Student: The target is a ComF family protein from Gudongella: MLFKLLFPTENFCYFCKDETPYLEGRLCRDCRDNYEPMHRGFLLRDESIERVYASVFYNSFARELVHQFKFNDKSYLYEPIGHMMYLTIIEESLTDFDLIVPVPIHWRKEAIRGYNQSQLLAEEISRRTGIPVDKKSLVKSSWTKEQNRLTKYQREENLKCSFSIRNGASMLGKRILLIDDIYTTGNTLKSCASQLKKAGAKEVTGLVFATMNG

The starting minibinder is: MTPKEARKAARKRRRQLYRLAQQDLTPEQHQGIFMAHRELAAAIREVRAAGGDDGQDDDRDRDRDR

Co-folded model of the target and the binder:
Amino acid sequence: MLFKLLFPTENFCYFCKDETPYLEGRLCRDCRDNYEPMHRGFLLRDESIERVYASVFYNSFARELVHQFKFNDKSYLYEPIGHMMYLTIIEESLTDFDLIVPVPIHWRKEAIRGYNQSQLLAEEISRRTGIPVDKKSLVKSSWTKEQNRLTKYQREENLKCSFSIRNGASMLGKRILLIDDIYTTGNTLKSCASQLKKAGAKEVTGLVFATMNG
Amino acid sequence: MTPKEARKAARKRRRQLYRLAQQDLTPEQHQGIFMAHRELAAAIREVRAAGGDDGQDDDRDRDRDR
């Protein structure tokens, strides 16, 4: 609420800044027409996460929107991006979830950037669906003191898994919607889902804004 | 109401909810749309579980208007 009072949204596009009364999802028609909607799920060969849904194909316009969202202090872009992701939820009937979990970033990156982009998207989706967000249980970590006793092989396995669940947190029986902005190789989502499943999650489904994976 | 009539009504309602979801509404209004969609999805599953469906066309309705 207060953020919108400081940044009035009526009649201008959040991406190109053109004034127009014909906005949808905070974007003008010309900007909307540059995105290639997918609203489609695809299967992963992974024991912890079976399926990921994407809202748009990762074309040059989607790349630029994500870049501005991540690197140009344009956190307000969570609204148009989150809107397109919410339309995927409706289009694909992604209604049977107990919990939304954002992919975390390292706390140092969040301190520098001022926000976690996936958290902003998860919160926007939560506002529209009423599904609660757990933004604290899944964390991104580097080396821990416990890992310094590992063999070379064990260290290589642990480098692939840079996420963990905070002590005492439980995902027991939860159907989780895991949120990120971009899907490329899937390693981030697979690593997060592995930790969520270890913490007792019943099911993990991914939802991302953009992918090149068709 | 026959199962075919129920599926047709459900497709019409789903399209209506999607049109509403595209608009710039308040979070509370979007939650209402989401809950209506969730209830509709549950109703469709109950019809399918009852074995009265020989046409699996709910995915195909999204393609008619493209």

All structures and binding outcomes here are computed, and none has been tested experimentally.

What does F34L+R45F do to the binder?

Tutor: Predicted binding is greatly reduced. F34, in the binder's second helix, lies against target I89, T95, T129 and I131, while R45 forms a salt bridge with target D96. Leucine is smaller and phenylalanine uncharged, so both interactions may suffer, but the mutant cannot be placed reliably.

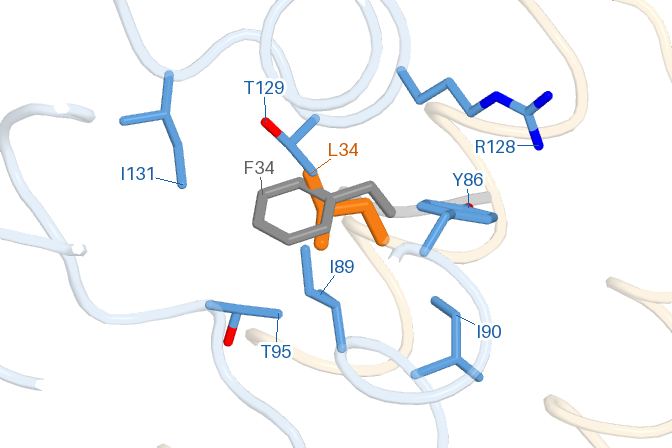
F34L near target I89, T95, T129 and I131, with the old side chain gray, the new one orange and target residues blue. Only one of the repeated predictions is pictured each time, with dashes for its possible hydrogen bonds; a bond that most other predictions lack is treated as absent in the text.

Student: What about Q22H+Q31E+R38Q?

Tutor: The modelled interface deteriorates. In the second helix, E31 loses glutamine's hydrogen bond to the target's R127 backbone and its packing against R128 and G130. New hydrogen bonds from H22 to target E24 and from Q38 to the target's T95 backbone apparently do not compensate.

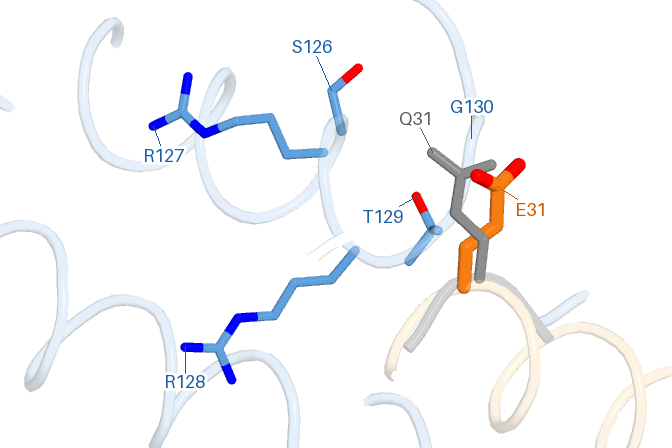
Q31E beside target R127, R128, T129 and G130.

Student: And Q31I+R38E+R45K?

Tutor: A large predicted loss, with no dependable binding geometry. Isoleucine cannot make Q31's side-chain hydrogen bond, and E38 could put negative charge near target D96, though neither explanation is established.

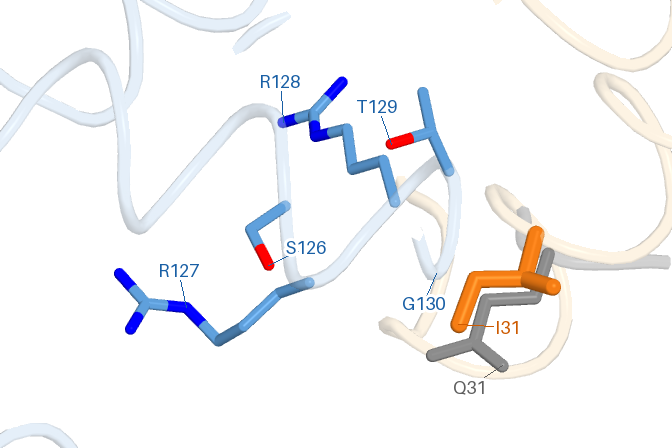
Q31I overlaid on the earlier pose, near target R127, R128 and T129.

Student: How does Y18H+D24N+A41K fare?

Tutor: Predicted binding is essentially unchanged. In the first helix, H18 gives up tyrosine's packing against target L87 and I90 but hydrogen-bonds to E91. Loop residue N24 loses the bond to the target's G25 backbone, while K41 gains a salt bridge to target D96. These may cancel, and the starting sequence remains the working design.

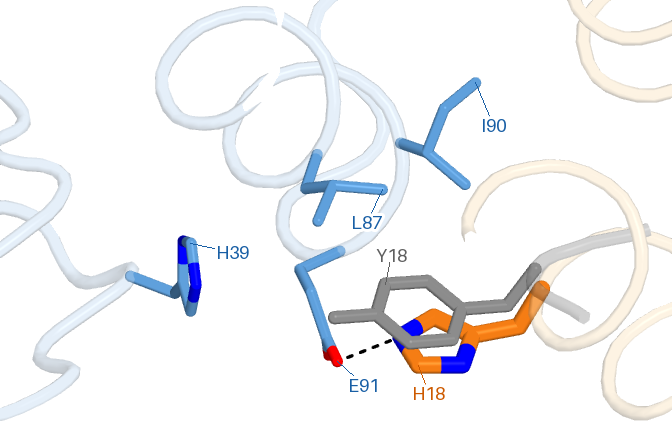
Y18H near target L87, I90 and E91.

Student: What happens with Q23N+H30E?

Tutor: It scores far below the working design, and its placement is uncertain. Binder Q23 only grazes target H83, whereas H30, in the second helix, rests against target Y86 and R128. Losing that ring is a plausible cause.

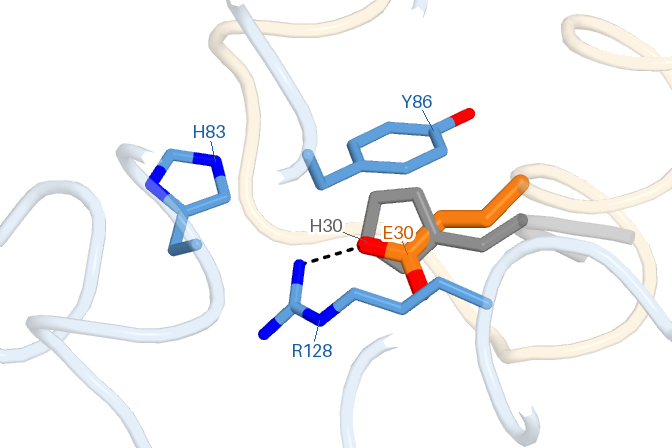
H30E beside target H83, Y86 and R128.

Student: And R38K+I44M?

Tutor: Predicted binding is improved, so this becomes the working design. K38 touches target T95 as arginine does, and position 44 has no lasting target contact either way. Binder D24 gains some packing against target G25, but the contacts do not really explain the result.

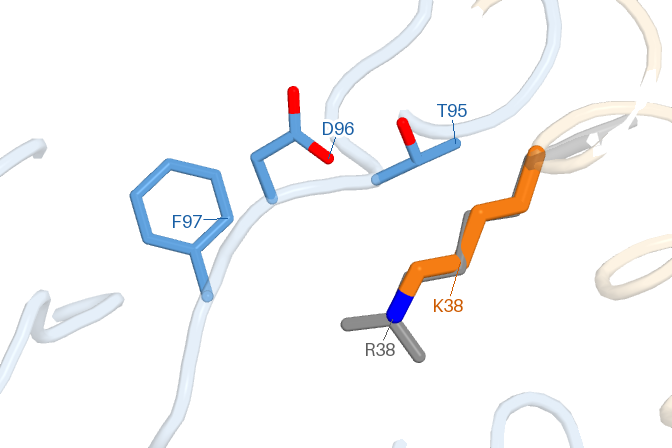
R38K near target T95 and D96.

Student: What does H30Y+H37Y do?

Tutor: Predicted affinity increases, and both substitutions carry forward. Y30 keeps the contacts with target Y86 and R128 and adds hydrogen bonds to H83 and R128, probably thanks to its longer reach and hydroxyl. Farther along the helix, Y37 leans on target I90 but loses histidine's hydrogen bonds to S93 and the I90 backbone. Position 30 looks the likelier contributor.

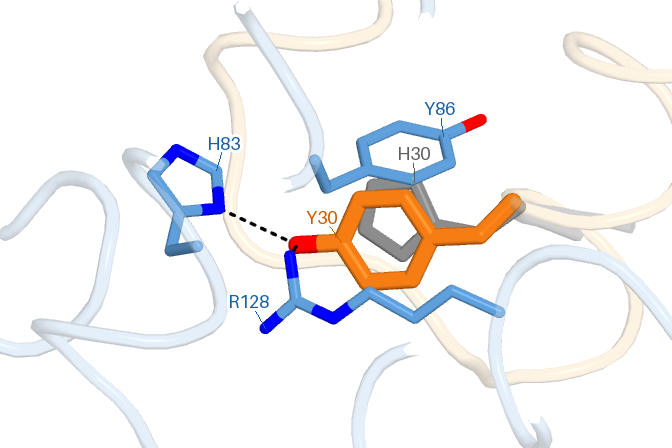
H30Y among target H83, Y86 and R128.

Student: Then Q22E+Y30H?

Tutor: The modelled interface deteriorates. H30 lacks tyrosine's hydrogen bonds to target H83 and R128. In the first helix, E22 keeps glutamine's contacts with target H83 and L87 but brings negative charge close to target E24. Either substitution could be responsible.

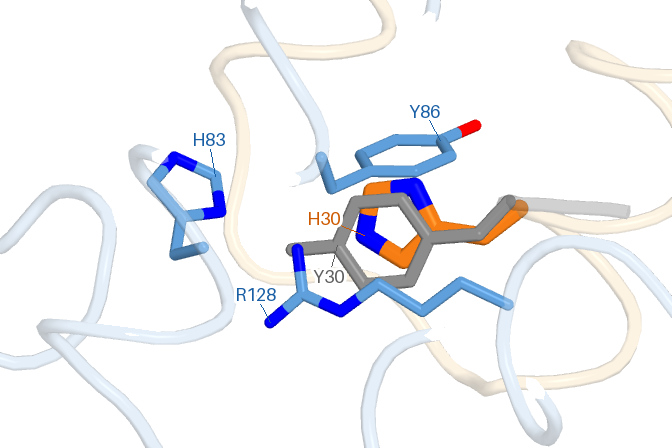
Y30H among target H83, Y86 and R128.

Student: What about D24M+K38A+R66V?

Tutor: Predicted affinity decreases sharply, and no trustworthy pose emerges. Methionine cannot reproduce the side-chain hydrogen bonding of binder D24 to the target's G25 and R26 backbone, and alanine may be too short to reach target T95. Binder R66 has little contact to lose.

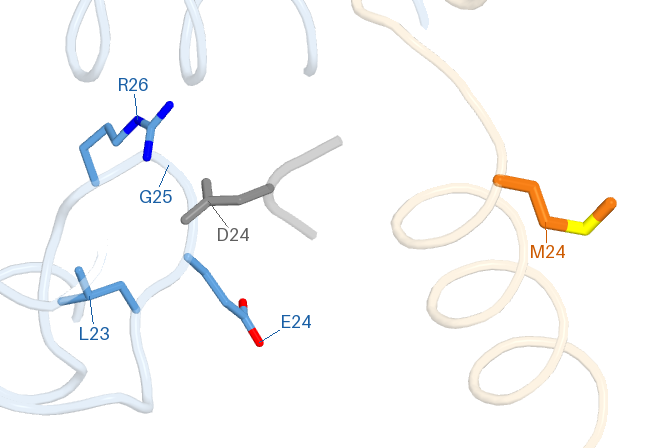
D24M overlaid on the earlier pose, near target E24, G25 and R26.

Student: And P27A+I33S?

Tutor: A large predicted loss, with the binder's position unresolved. Binder P27 only brushes target R127 and R128, and I33 brushes target Y86 and I90, so contacts explain little. These residues may instead support the shape of the second helix.

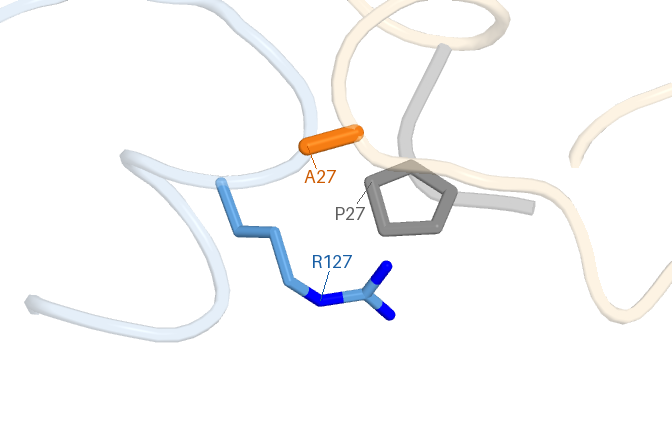
P27A near target R127.

Student: How does Q22E+Y37T+Q56P do?

Tutor: The modelled interface improves greatly, making this the working design. T37 contacts target I90, S93 and T95, where tyrosine meets only I90. The smaller side chain may let the binder settle differently: its R14, Y18 and A21 gain packing against target E91, H39 and Y86, respectively. E22 still sits near the like charge of target E24, and loop residue P56 makes no persistent target contact. No substitution can take sole credit.

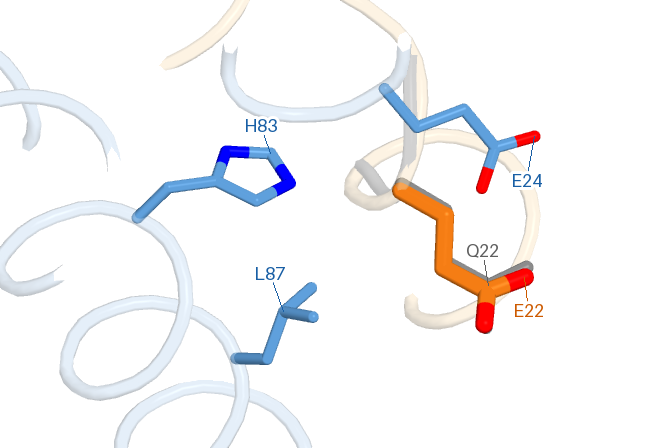
Q22E near target E24, H83 and L87.

Student: What happens with Y30W+F34Q?

Tutor: Predicted binding is greatly reduced, and the complex cannot be modelled with confidence. Tryptophan lacks the hydroxyl that Y30 offers target H83 and R128, while polar glutamine probably suits target I89 and I131 poorly.

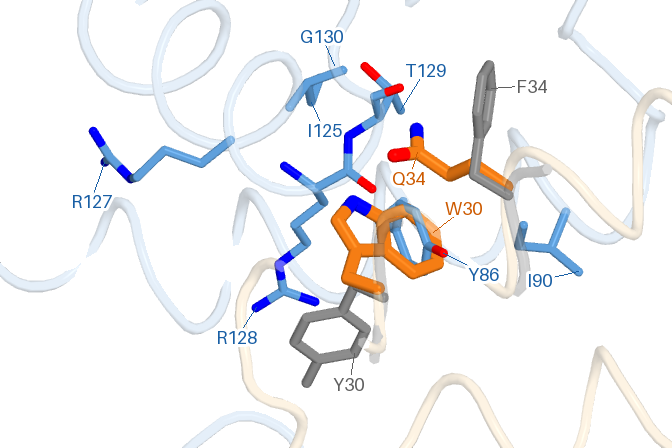
Y30W+F34Q overlaid on the earlier pose, near target Y86, I90, R128 and T129.

Student: And Y30R+Q31R+F34P?

Tutor: This scores far below the working design, with no reliable placement. Both aromatic rings are gone, the arginines could repel target R127 and R128, and proline probably distorts the second helix.

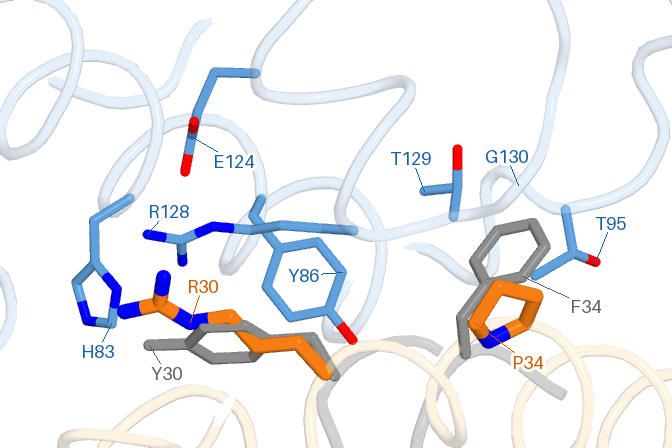
F34P+Y30R overlaid on the earlier pose, near target H83, Y86, T95 and R128.

Student: What does Y18H+F34L give?

Tutor: A large predicted loss. L34 still touches target T95 and T129 but no longer reaches I89 or I131. H18 hydrogen-bonds to target E91 but loses H39. Since Y18H is tolerated in an earlier mutant, suspicion falls on L34, although the background differs.

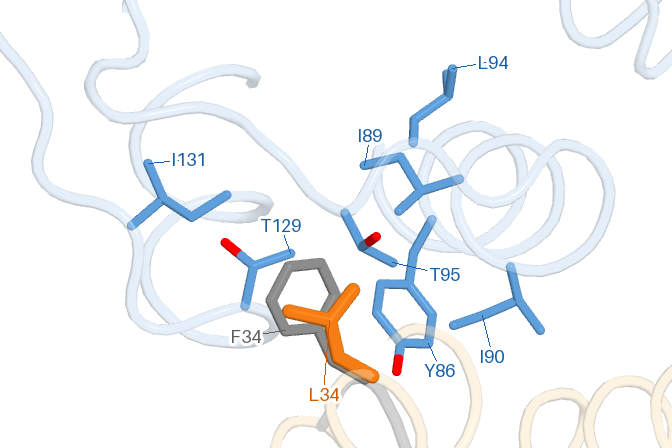
F34L near target I89, T95, T129 and I131.

Student: What about L17T+P27E?

Tutor: Predicted affinity decreases steeply, and the pose is uncertain. Binder L17 and P27 only skim target I90 and R127, respectively, so contacts do not account for it. A role for P27 in starting the second helix would fit both mutants that replace it.

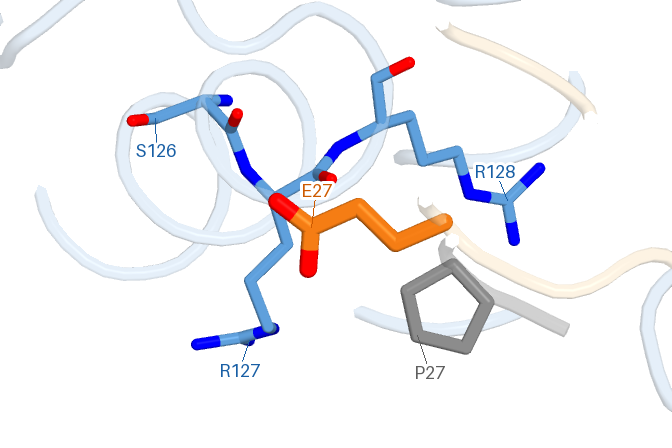
P27E overlaid on the earlier pose, near target S126, R127 and R128.

Student: And Q31N+T37N?

Tutor: Predicted binding is about the same, so the working design stays. The shorter N31 hydrogen-bonds to the target's T129 backbone in place of R127's. N37 keeps threonine's packing and adds hydrogen bonds to target S93 and the I90 backbone, while binder Y30 loses its bond to target R128. The trades may balance.

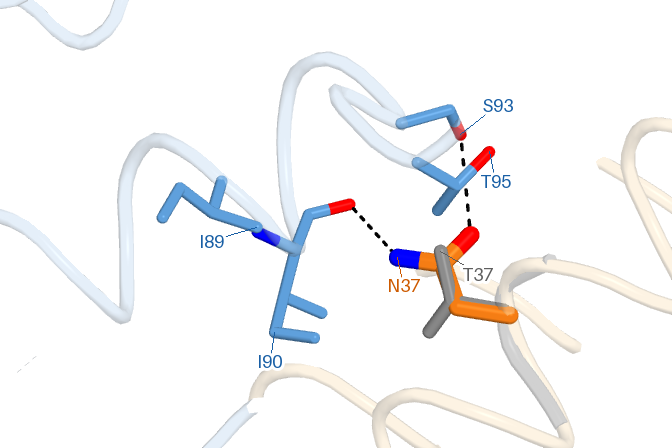
T37N near target I90, S93 and T95.

Student: Which design is best overall?

Tutor: The one carrying Q22E+H30Y+H37T+R38K+I44M+Q56P relative to the start. Its predicted binding is greatly improved, and its interface is modelled with confidence.

Its sequence is: MTPKEARKAARKRRRQLYRLAEQDLTPEQYQGIFMATKELAAAMREVRAAGGDDGPDDDRDRDRDR

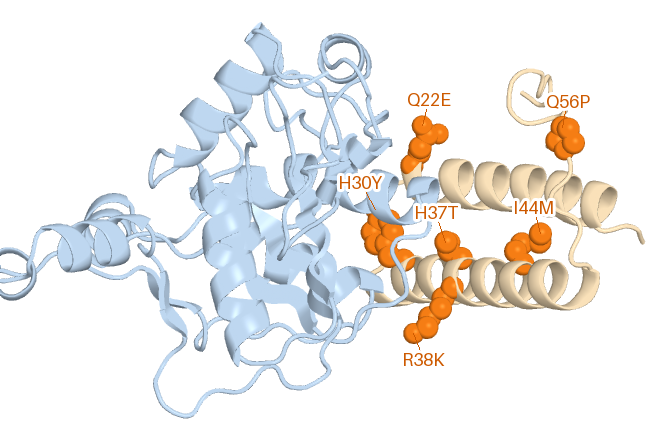
The final complex, with the target pale blue, the binder pale orange and side chains that differ from the start as orange spheres.

Student: What does this target want from a binder?

Tutor: Every mutant combines substitutions, so individual preferences are inferred. The predictions favor a second helix with phenylalanine at 34 against target I89 and I131, and tyrosine at 30 reaching target H83, Y86 and R128. They favor an amide at 31 to bond with the target backbone, and a compact polar residue, threonine or asparagine, at 37 beside target I90, S93 and T95.

Around that core, the favored binder has K38 against target T95, R45 paired with target D96, R14 and Y18 meeting target E91, and D24 bonding to the target's G25 backbone. The predictions argue against a smaller or polar residue at 34, a charge at 30 or 31, and replacing P27, however little it touches the target.